A phenylalanine, flanked by leucine and histidine in a loop beside lysine-rich strands, is the most distinctive residue of this site on UPF0325 protein HCH_00487 from Hahella chejuensis.

The target sequence: MTDHLKHIGVADPQRIEKYTLRTEAENDILKIYYKKEKGDLFHRSLKVKFPRLQKQLLVDSGGAKRYENTSEIAPNLLHVLDELDKITSKETEQVDVKEKILKDLRHLERVVNNKIKEIERDLDKLSSR

The starting antibody Fv: VH: EVQLVQSGAEVKKPGASVKVSCKASGYTFTSYTMHWVRQAPGQGLEWIGGIDPKDGFTVYRRKFQGRVTMTADTSTSTVYMELSSLRSEDTAVYYCARYDYYRDTLVWGQGTLVTVSS VL: DVQVTQSPSSLSASVGDRVTITCRSSQSLDDYYGSGYLSWYLHKPGKAPQLLIYEVDSLESGVPDRFSGSGSGTDFTLTISSLQPEDFATYYCMQNLQLPLTFGQGTKVEIK

Structure prediction before any mutation:
């Protein structure tokens, strides 16, 4: 299924060659690269920014309640990444070693960052201010 | 690491031709287009044209149409640019540059000085 | 063809100064999704151009964060927040929305 990809403006998911993901400030930047058309000198890409979700978590349940803001990955980005991973996993083995390493690092960064944020949120819930 | 290594400096007389080579390494040669950009002394950067090494498709800037030919040799991972009917104003440093579609920008060779003098 | 014009053509500045260079295109460089097709290069004599900023505001890996890019549509800016000795060079913007690729005429940043 490519429903989430179509929702963000990907009309033809079969044309996707690869993607990258990076984090800048409070945005996650997804870049989707299309296969180059014959007779064109450009590989075109779609760049989509996903703002981090701001949430308030209760961290002090005493008489004067206190909240902290947290920043989470947008749920629709996670669904889009799942669809992209199914499409691109084989094509990501193109032979540019530096670019492959950077792609692997960005994928790992995504997984690690998601887990770290879950742990940090849980720890913040245990802390009193 | 992506490397673009260009042939050495050339001195030519007006009316002659020059052929500059650009040998690529560190990536899949046929997966990326190659472009040529020049800089005349005291001037800015000027795109000349580009080639897709996969099928040899070329696009040239209008002012160079008819004087420039770009070719690619996939067996040696080398792109060539030939500029004919040279004039003194063609004196410049000529760069090959790989289009990096991860960034939508160029990755440059070291440049080749071509001097046209009588 | 998309024309790209830089301003200023040259400037003199001291180490520590904030430097701003502008680039204006003859048509919008934004695609349907708001992604801009403009990059900034640093160029020193005898060296290949060095990428600083791509896609308007994305900092290239290994480039110091004193460099930043901004803008949209037809107006774009490169900012150096605190000029360093190694930053004295000529700066170019480039559009890659369409062929021919076009560059600004360059901005030479010199020691005051």
């Amino acid at each position: 299924m490519t429903d989430h990809l179509k929702h963000i403006g990907v009309a033809d998911p079969q044309r996707i060659e690869k993607y990258t993901l990076r984090t800048e400030a409070e945005n996650d930047i997804l870049k989707i690269y299309y296969k180059k058309e014959k007779g064109d000198l450009f590989h075109r890409s779609l760049k989509v920014k996903f703002p981090r979700l701001q949430k308030q978590l209760l961290v002090d349940s005493g008489g004067a309640k206190r909240y902290e803001n947290t920043s989470e990955i947008a749920p629709n980005l996670l669904h889009v990444l799942d669809e992209l991973d199914k499409i691109t996993s084989k094509e990501t083995e193109q032979v540019d070693v530096k670019e492959k390493i950077l792609k692997d690092l960005r994928h790992l960064e995504r997984v690690v960052n998601n887990k770290i944020k879950e742990i940090e949120r849980d720890l913040d819930k245990l802390s009193s201010r | 690491e992506v490397q673009l290594v260009q042939s050495g400096a050339e001195v030519k007389k007006p009316g002659a031709s020059v052929k500059v080579s650009c040998k690529a390494s560190g990536y899949t040669f046929t997966s990326y287009t190659m472009h040529w950009v020049r800089q005349a002394p005291g001037q800015g950067l000027e795109w000349i044209g580009g080639i897709d090494p996969k099928d040899g498709f070329t696009v040239y800037r209008r002012k160079f149409q008819g004087r420039v030919t770009m070719t690619a040799d996939t067996s040696t991972s080398t792109v060539y640019m030939e500029l004919s009917s040279l004039r003194s104003e063609d004196t410049a440093v000529y760069y090959c540059a790989r289009y990096d579609y991860y960034r939508d920008t160029l990755v440059w060779g070291q440049g080749t000085l071509v001097t046209v003098s009588s | 063809d998309v024309q790209v014009t830089q301003s200023p053509s040259s400037l003199s500045a001291s180490v520590g100064d904030r430097v701003t260079i502008t680039c204006r295109s003859s048509q919008s460089l934004d695609d349907y999704y708001g992604s801009g097709y403009l990059s900034w290069y640093l160029h020193k004599p005898g060296k290949a151009p060095q990428l600083l900023i791509y896609e308007v505001d994305s900092l290239e890996s290994g480039v110091p964060d004193r460099f930043s890019g901004s803008g949209s549509g037809t107006d774009f800016t490169l900012t150096i927040s605190s000029l360093q000795p190694e930053d004295f060079a000529t700066y170019y913007c480039m559009q890659n929305l369409q062929l021919p690729l076009t560059f600004g005429q360059g901005t030479k940043v010199e020691i005051k």

All structures and binding outcomes here were computed, and none was tested by experiment. H: and L: mark the antibody's heavy and light chains, each numbered sequentially, and target residues carry no prefix. The starting design, which could not be placed reliably on the target, was the first running best.

The H:Y101P/L:S58N/L:N96G variant, set against the running best, was a weaker predicted binder. It altered CDR-H3, CDR-L2 and CDR-L3, but neither model was certain enough for contacts to explain the loss.

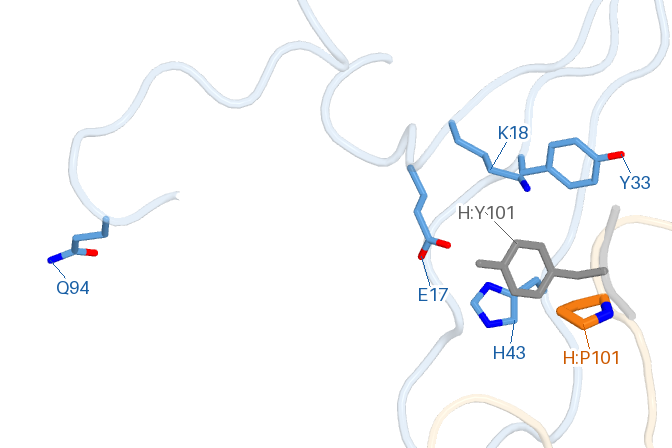
H:Y101P near K18, Y33 and H43, with the old side chain gray, the new one orange and target residues blue. Dashes in these pictures mark polar contacts in a single prediction; only those that persist from model to model count as bonds in the text.

With H:Y27R/H:T33Y/H:Y102E, modelled engagement was comparable to the running best. H:Y33 lay against K36 and the loop from D40 to H43, while H:E102 formed a salt bridge with K18. H:R27 found no lasting partner, and these plausible contacts brought no net gain.

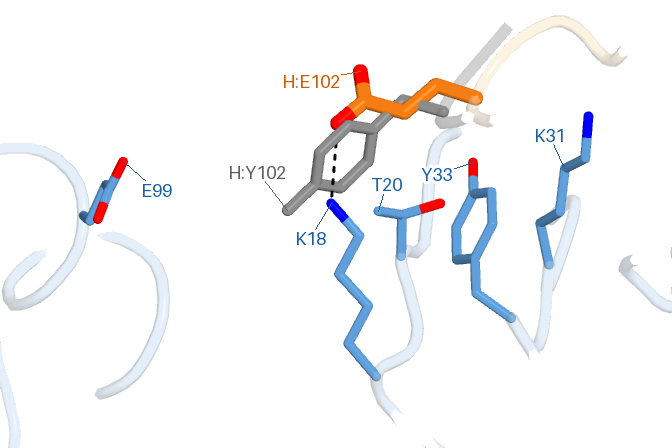
H:Y102E with target residues K18, T20, K31 and Y33.

The computed outcome of H:Y99W/L:Y33D/L:S35D was no real change in binding. A larger ring in CDR-H3 and extra acid in CDR-L1 left the placement as uncertain as before.

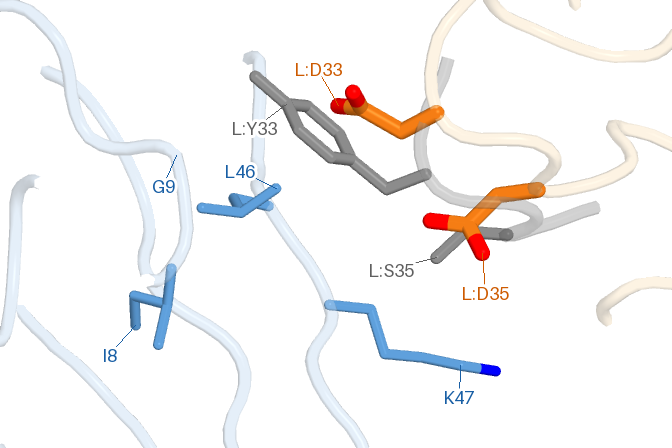
L:Y33D/L:S35D with target residues I8, G9, L46 and K47.

H:D52Q/H:Y102W/H:R103Q was predicted to make a poorer binder than the running best. It removed charges from CDR-H2 and CDR-H3 and enlarged an aromatic side chain, but without a dependable pose the cause stayed unclear.

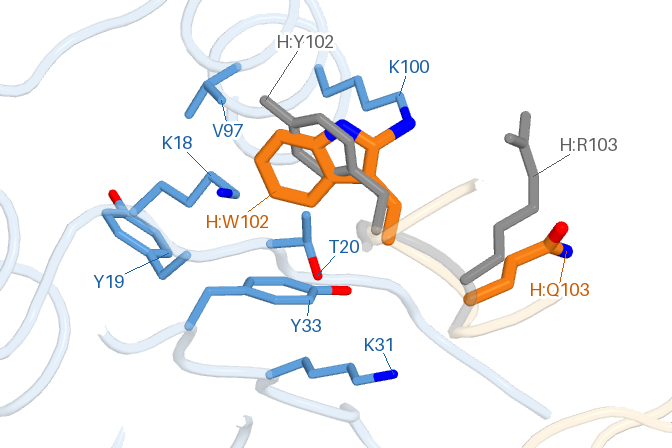
H:Y102W/H:R103Q near K18, T20, K31 and Y33.

Under H:T33S/H:D104N/L:L101I, the predicted interface became much stronger, and this variant became the running best. A defined pose appeared, with H:S33 of CDR-H1 resting against L41 and hydrogen-bonding to its backbone, and L:I101 of CDR-L3 against F42. A small hydroxyl and a branched hydrocarbon plausibly suited this loop of accessible backbone and greasy side chains. H:N104 held no stable contact, although losing its charge may have mattered.

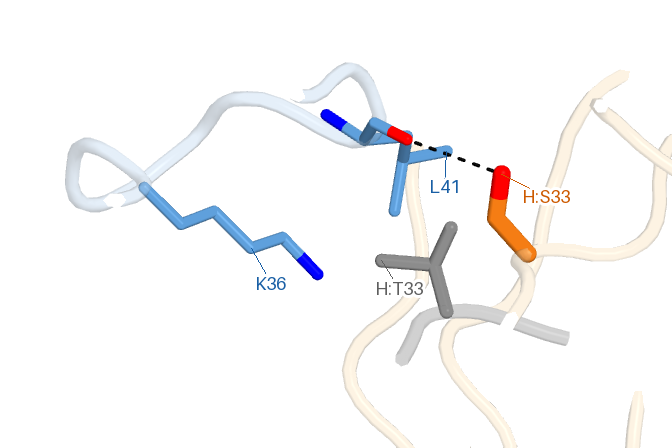
H:T33S with target residues K36 and L41.

The H:Y101E/L:Y33N/L:N96I variant showed essentially unchanged predicted binding. H:E101 turned a hydrogen bond to K18 into a salt bridge, L:N33 left R15, Y34 and R44 for L46 and the K47 backbone, and L:I96 stayed on F42. Meanwhile L:D57 lost its salt bridges to K47 and K49, perhaps cancelling any benefit.

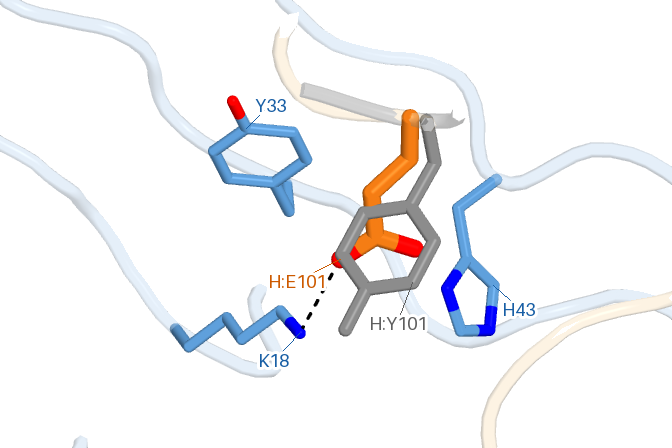
H:Y101E beside K18, Y33 and H43.

The H:S31D/H:F57Y/H:Y102E/L:Y33N variant was modelled as roughly equivalent to the running best. H:E102 paired with K18, L:N33 reached the S45 backbone, and H:Y57 covered G39 and L41 as phenylalanine had. The antibody shifted, however, giving up the H:Y99 bond to the H43 backbone and the L:E55 salt bridge to K47.

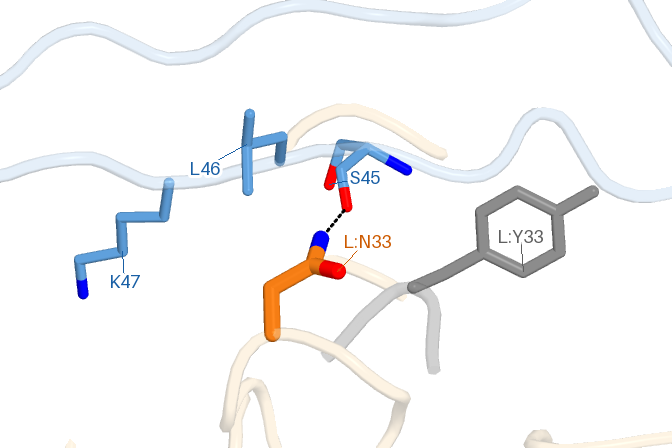
L:Y33N near S45, L46 and K47, with the old binder laid onto the new pose.

With H:F57Y/H:Y101E/H:Y102E/L:S35N, predicted engagement improved, giving a new running best. Both CDR-H3 tyrosines had hydrogen-bonded to K18. In the shifted pose, H:E101 formed a salt bridge there and bonded to H43, while H:E102 paired with R22 and bonded to T20 and Y33. L:N35 gained a hydrogen bond to the S45 backbone. Neither glutamate had brought a gain in variants lacking the other, so they may have worked by sharing out the basic strand surface, though L:N35 could also have contributed.

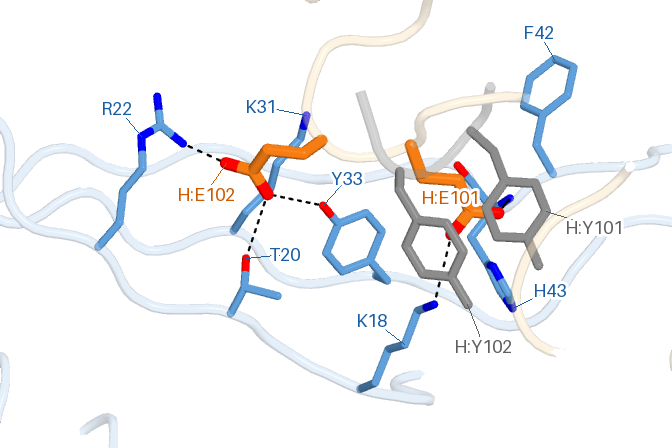
H:Y101E/H:Y102E among K18, T20, R22, K31, Y33 and H43.

The outcome of H:N104Q/L:N96Y/L:L97D was a predicted loss of binding. L:D97 added a salt bridge to R44, while H:Q104 and L:Y96 only grazed the target. H:E101 lost its packing and backbone bond at H43, and H:E102 its backbone bond to K31, so disturbance of CDR-H3 may have outweighed the added charge pairing.

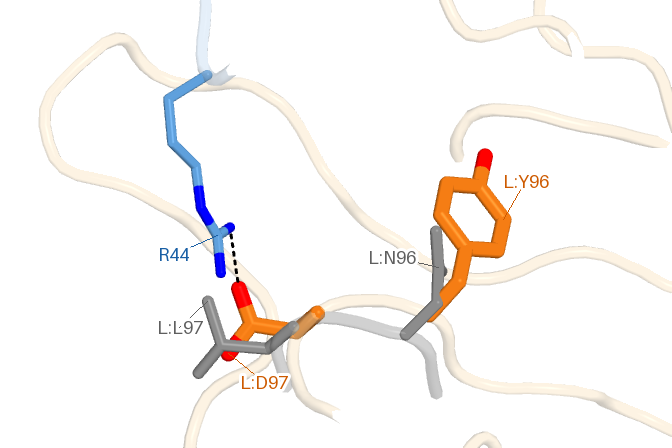
L:N96Y/L:L97D with target residue R44.

H:S31D/L:Y33N/L:N96I gave a better predicted binder and was carried forward. L:N33 kept the tyrosine's contact with L46 and paired backbone to backbone with K47. L:I96 settled onto F42, which asparagine had only brushed, and L:L99 and L:I101 joined it, while H:D31 made no steady contact. This hydrophobic enclosure probably helped, but the same light-chain mutations had appeared earlier without a gain, suggesting that their surroundings mattered.

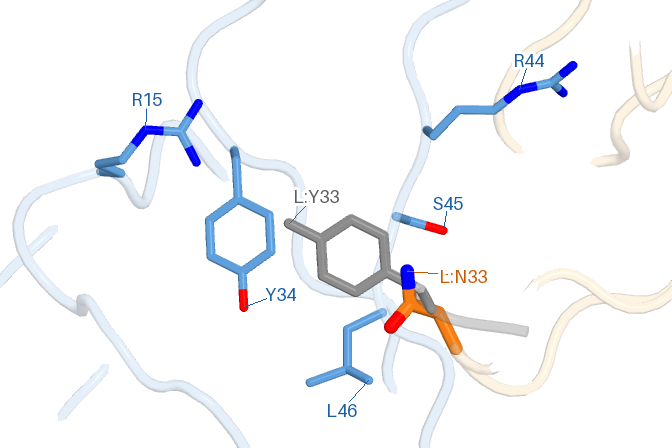
L:Y33N near R15, Y34, R44, S45 and L46.

Under H:E101Q/L:G34Q/L:L97A, the modelled interface became neither stronger nor weaker. H:Q101 lost the K18 salt bridge but still lay against Y33 and H43, suggesting that its charge was dispensable here. L:A97 kept the bond to R44, which came from its backbone and needed no leucine, and L:Q34 stayed peripheral.

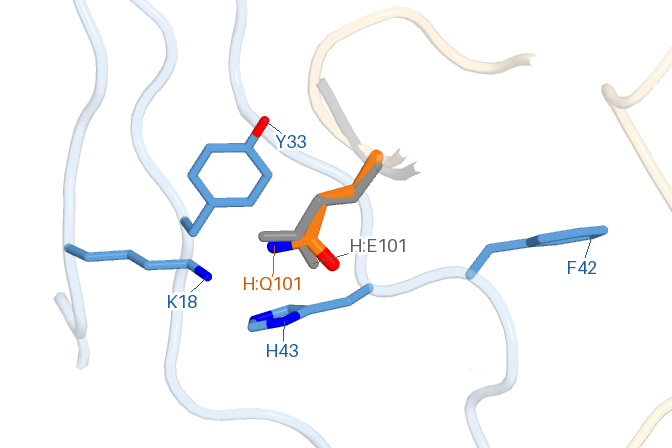
H:E101Q beside K18, Y33, F42 and H43.

The H:Y99S/H:E102D/L:N33V variant showed far poorer predicted binding. H:D102 kept the charge but lost R22 and T20, presumably because aspartate is a methylene shorter. H:S99 lost the bond to the H43 backbone, L:V33 lost the pairing with K47, and the pose moved. With so much disrupted, no single mutation could be blamed.

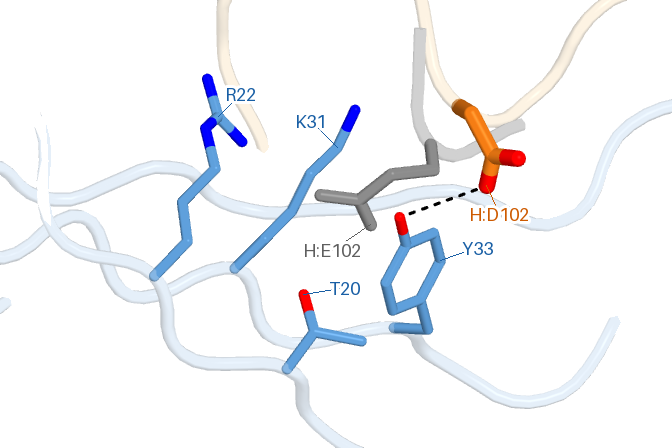
H:E102D with target residues T20, R22, K31 and Y33.

The H:E101Y/H:N104F/L:N33D/L:I96S variant, compared with the running best, was a weaker predicted binder. H:Y101 reduced the K18 salt bridge to a hydrogen bond, and neighbouring H:E102 lost its bonds to T20, R22 and Y33. L:S96 largely let go of F42, whereas L:D33 preserved the K47 pairing and H:F104 hardly met the target. The likelier costs lay in the CDR-H3 polar network and around F42.

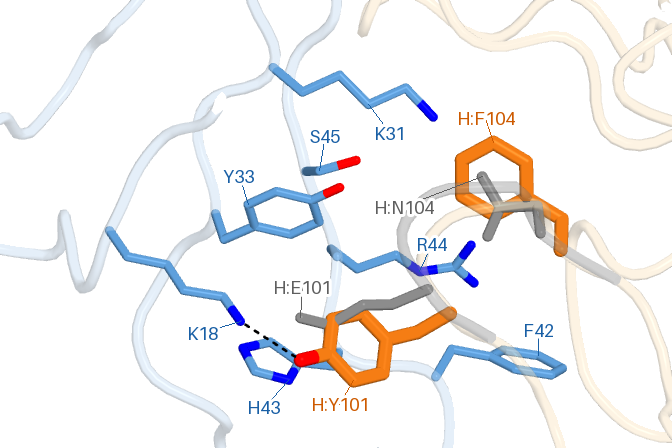
H:E101Y/H:N104F near K18, K31, Y33, H43 and S45.

With H:N104D/L:Y37L/L:Q98K, computed engagement fell sharply. H:D104 formed a salt bridge with R44, on which L:Y37 had rested, while L:L37 and L:K98 only skimmed that arginine. The antibody shifted and H:S33 lost its hold on L41. The restored aspartate may have drawn the binder into a less favorable position.

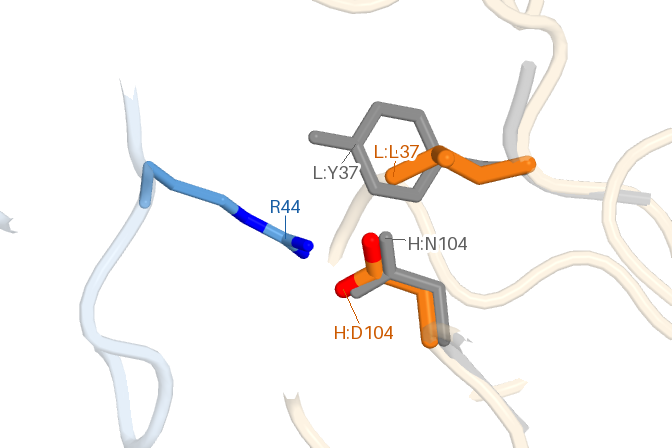
H:N104D/L:Y37L near R44, with the old binder laid onto the new pose.

The outcome of H:Y57Q/L:N35E/L:E55D was a large predicted loss of binding. L:E35 and L:D55 both paired with K47, but the bonds these positions had made to K31 disappeared, as did the one to the S45 backbone. H:Q57 stayed at G39, while the pose moved and L:N33 lost its backbone pairing. Extra charge near K47 apparently could not replace that geometry.

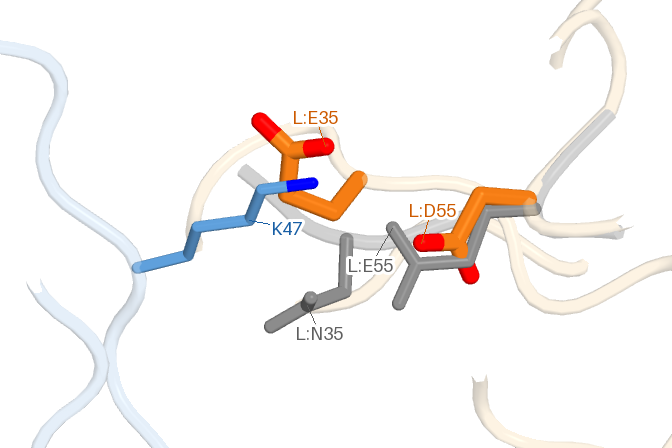
L:N35E/L:E55D near K47, with the old binder laid onto the new pose.

H:T105S/L:Y32G/L:Y37L was predicted to bind better and became the running best. None of the new residues held a stable contact, and the L:Y37 contact with R44 was lost. Elsewhere, L:Y54 came to lie against R22 and L:S58 hydrogen-bonded to it, so the smaller side chains perhaps let the CDR-L2 region settle closer. The result also argued against L:Y37L alone causing the earlier sharp loss.

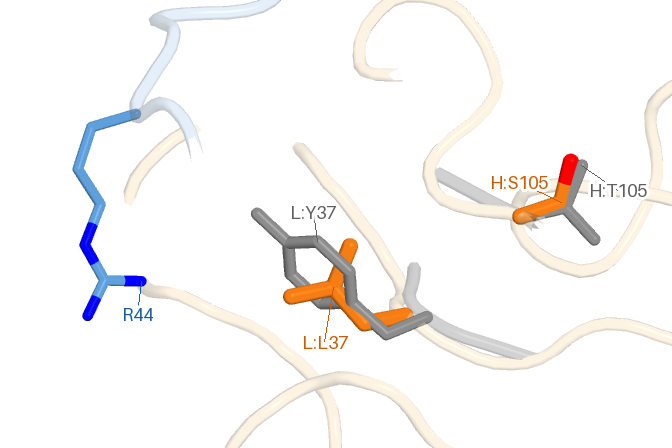
L:Y37L/H:T105S with target residue R44.

Under H:Y99E/L:G36E/L:Q98K, the predicted interface stayed about as strong. H:E99 kept the tyrosine's contacts with F42 and H43 and added a hydrogen bond to H43, while H:E101 lost its own. L:E36 and L:K98 had no steady partners. Position H:99 thus seemed to need reach more than an aromatic ring.

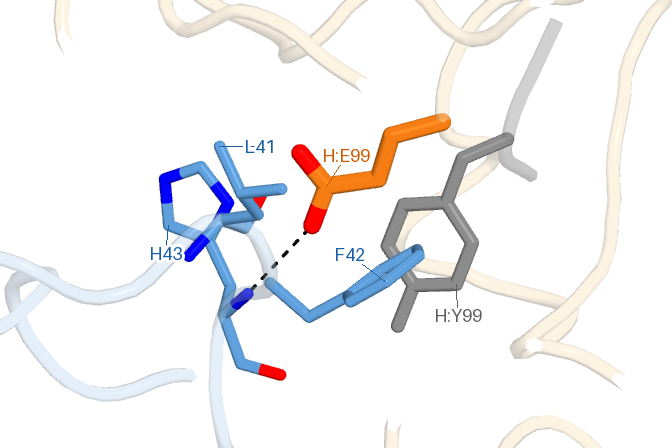
H:Y99E beside L41, F42 and H43.

The best design overall combined H:S31D/H:T33S/H:F57Y/H:Y101E/H:Y102E/H:D104N/H:T105S with L:Y32G/L:Y33N/L:S35N/L:Y37L/L:N96I/L:L101I. It had a confidently modelled interface and was predicted to bind far better than the start.

Its sequence: VH: EVQLVQSGAEVKKPGASVKVSCKASGYTFTDYSMHWVRQAPGQGLEWIGGIDPKDGYTVYRRKFQGRVTMTADTSTSTVYMELSSLRSEDTAVYYCARYDEERNSLVWGQGTLVTVSS VL: DVQVTQSPSSLSASVGDRVTITCRSSQSLDDGNGNGLLSWYLHKPGKAPQLLIYEVDSLESGVPDRFSGSGSGTDFTLTISSLQPEDFATYYCMQILQLPITFGQGTKVEIK

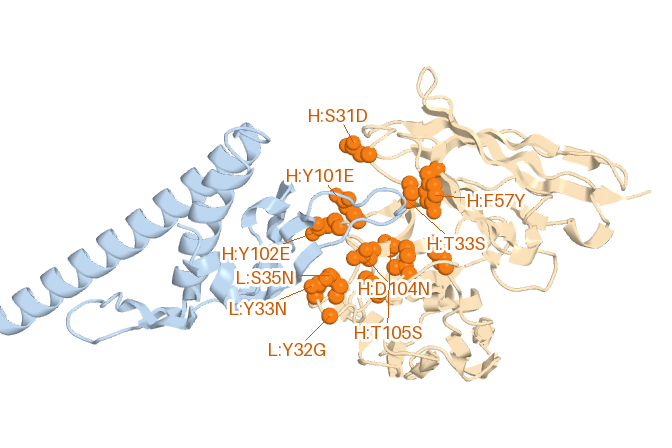
The whole final complex, with the target pale blue, the binder pale orange and side chains that differ from the start as orange spheres.

The predictions favored a hydrophobic grip on the target loop and well-placed polar groups along the strands, although mutations always came in groups, so individual roles remain inferences. F42 was best served by aliphatic side chains at L:96, L:99 and L:101, and L41 by a small hydroxyl at H:33 and a ring at H:57. H:99 needed enough length to reach the H43 backbone.

On the basic surface, the models favored glutamate at H:102 for R22, glutamate or glutamine at H:101 against Y33 and H43, and glutamate at L:55 between K31 and K47. Asparagines at L:33 and L:35 followed the backbone from S45 to K47, with further support from H:D52 at K36 and from L:Y54 and L:S58 at R22.

The predictions argued against shortening the glutamates at H:102 and L:55, putting serine at H:99 or L:96, and placing an acid at H:104 or L:35. Above all, they disfavored new salt bridges that came at the expense of backbone hydrogen bonds and packing on the loop.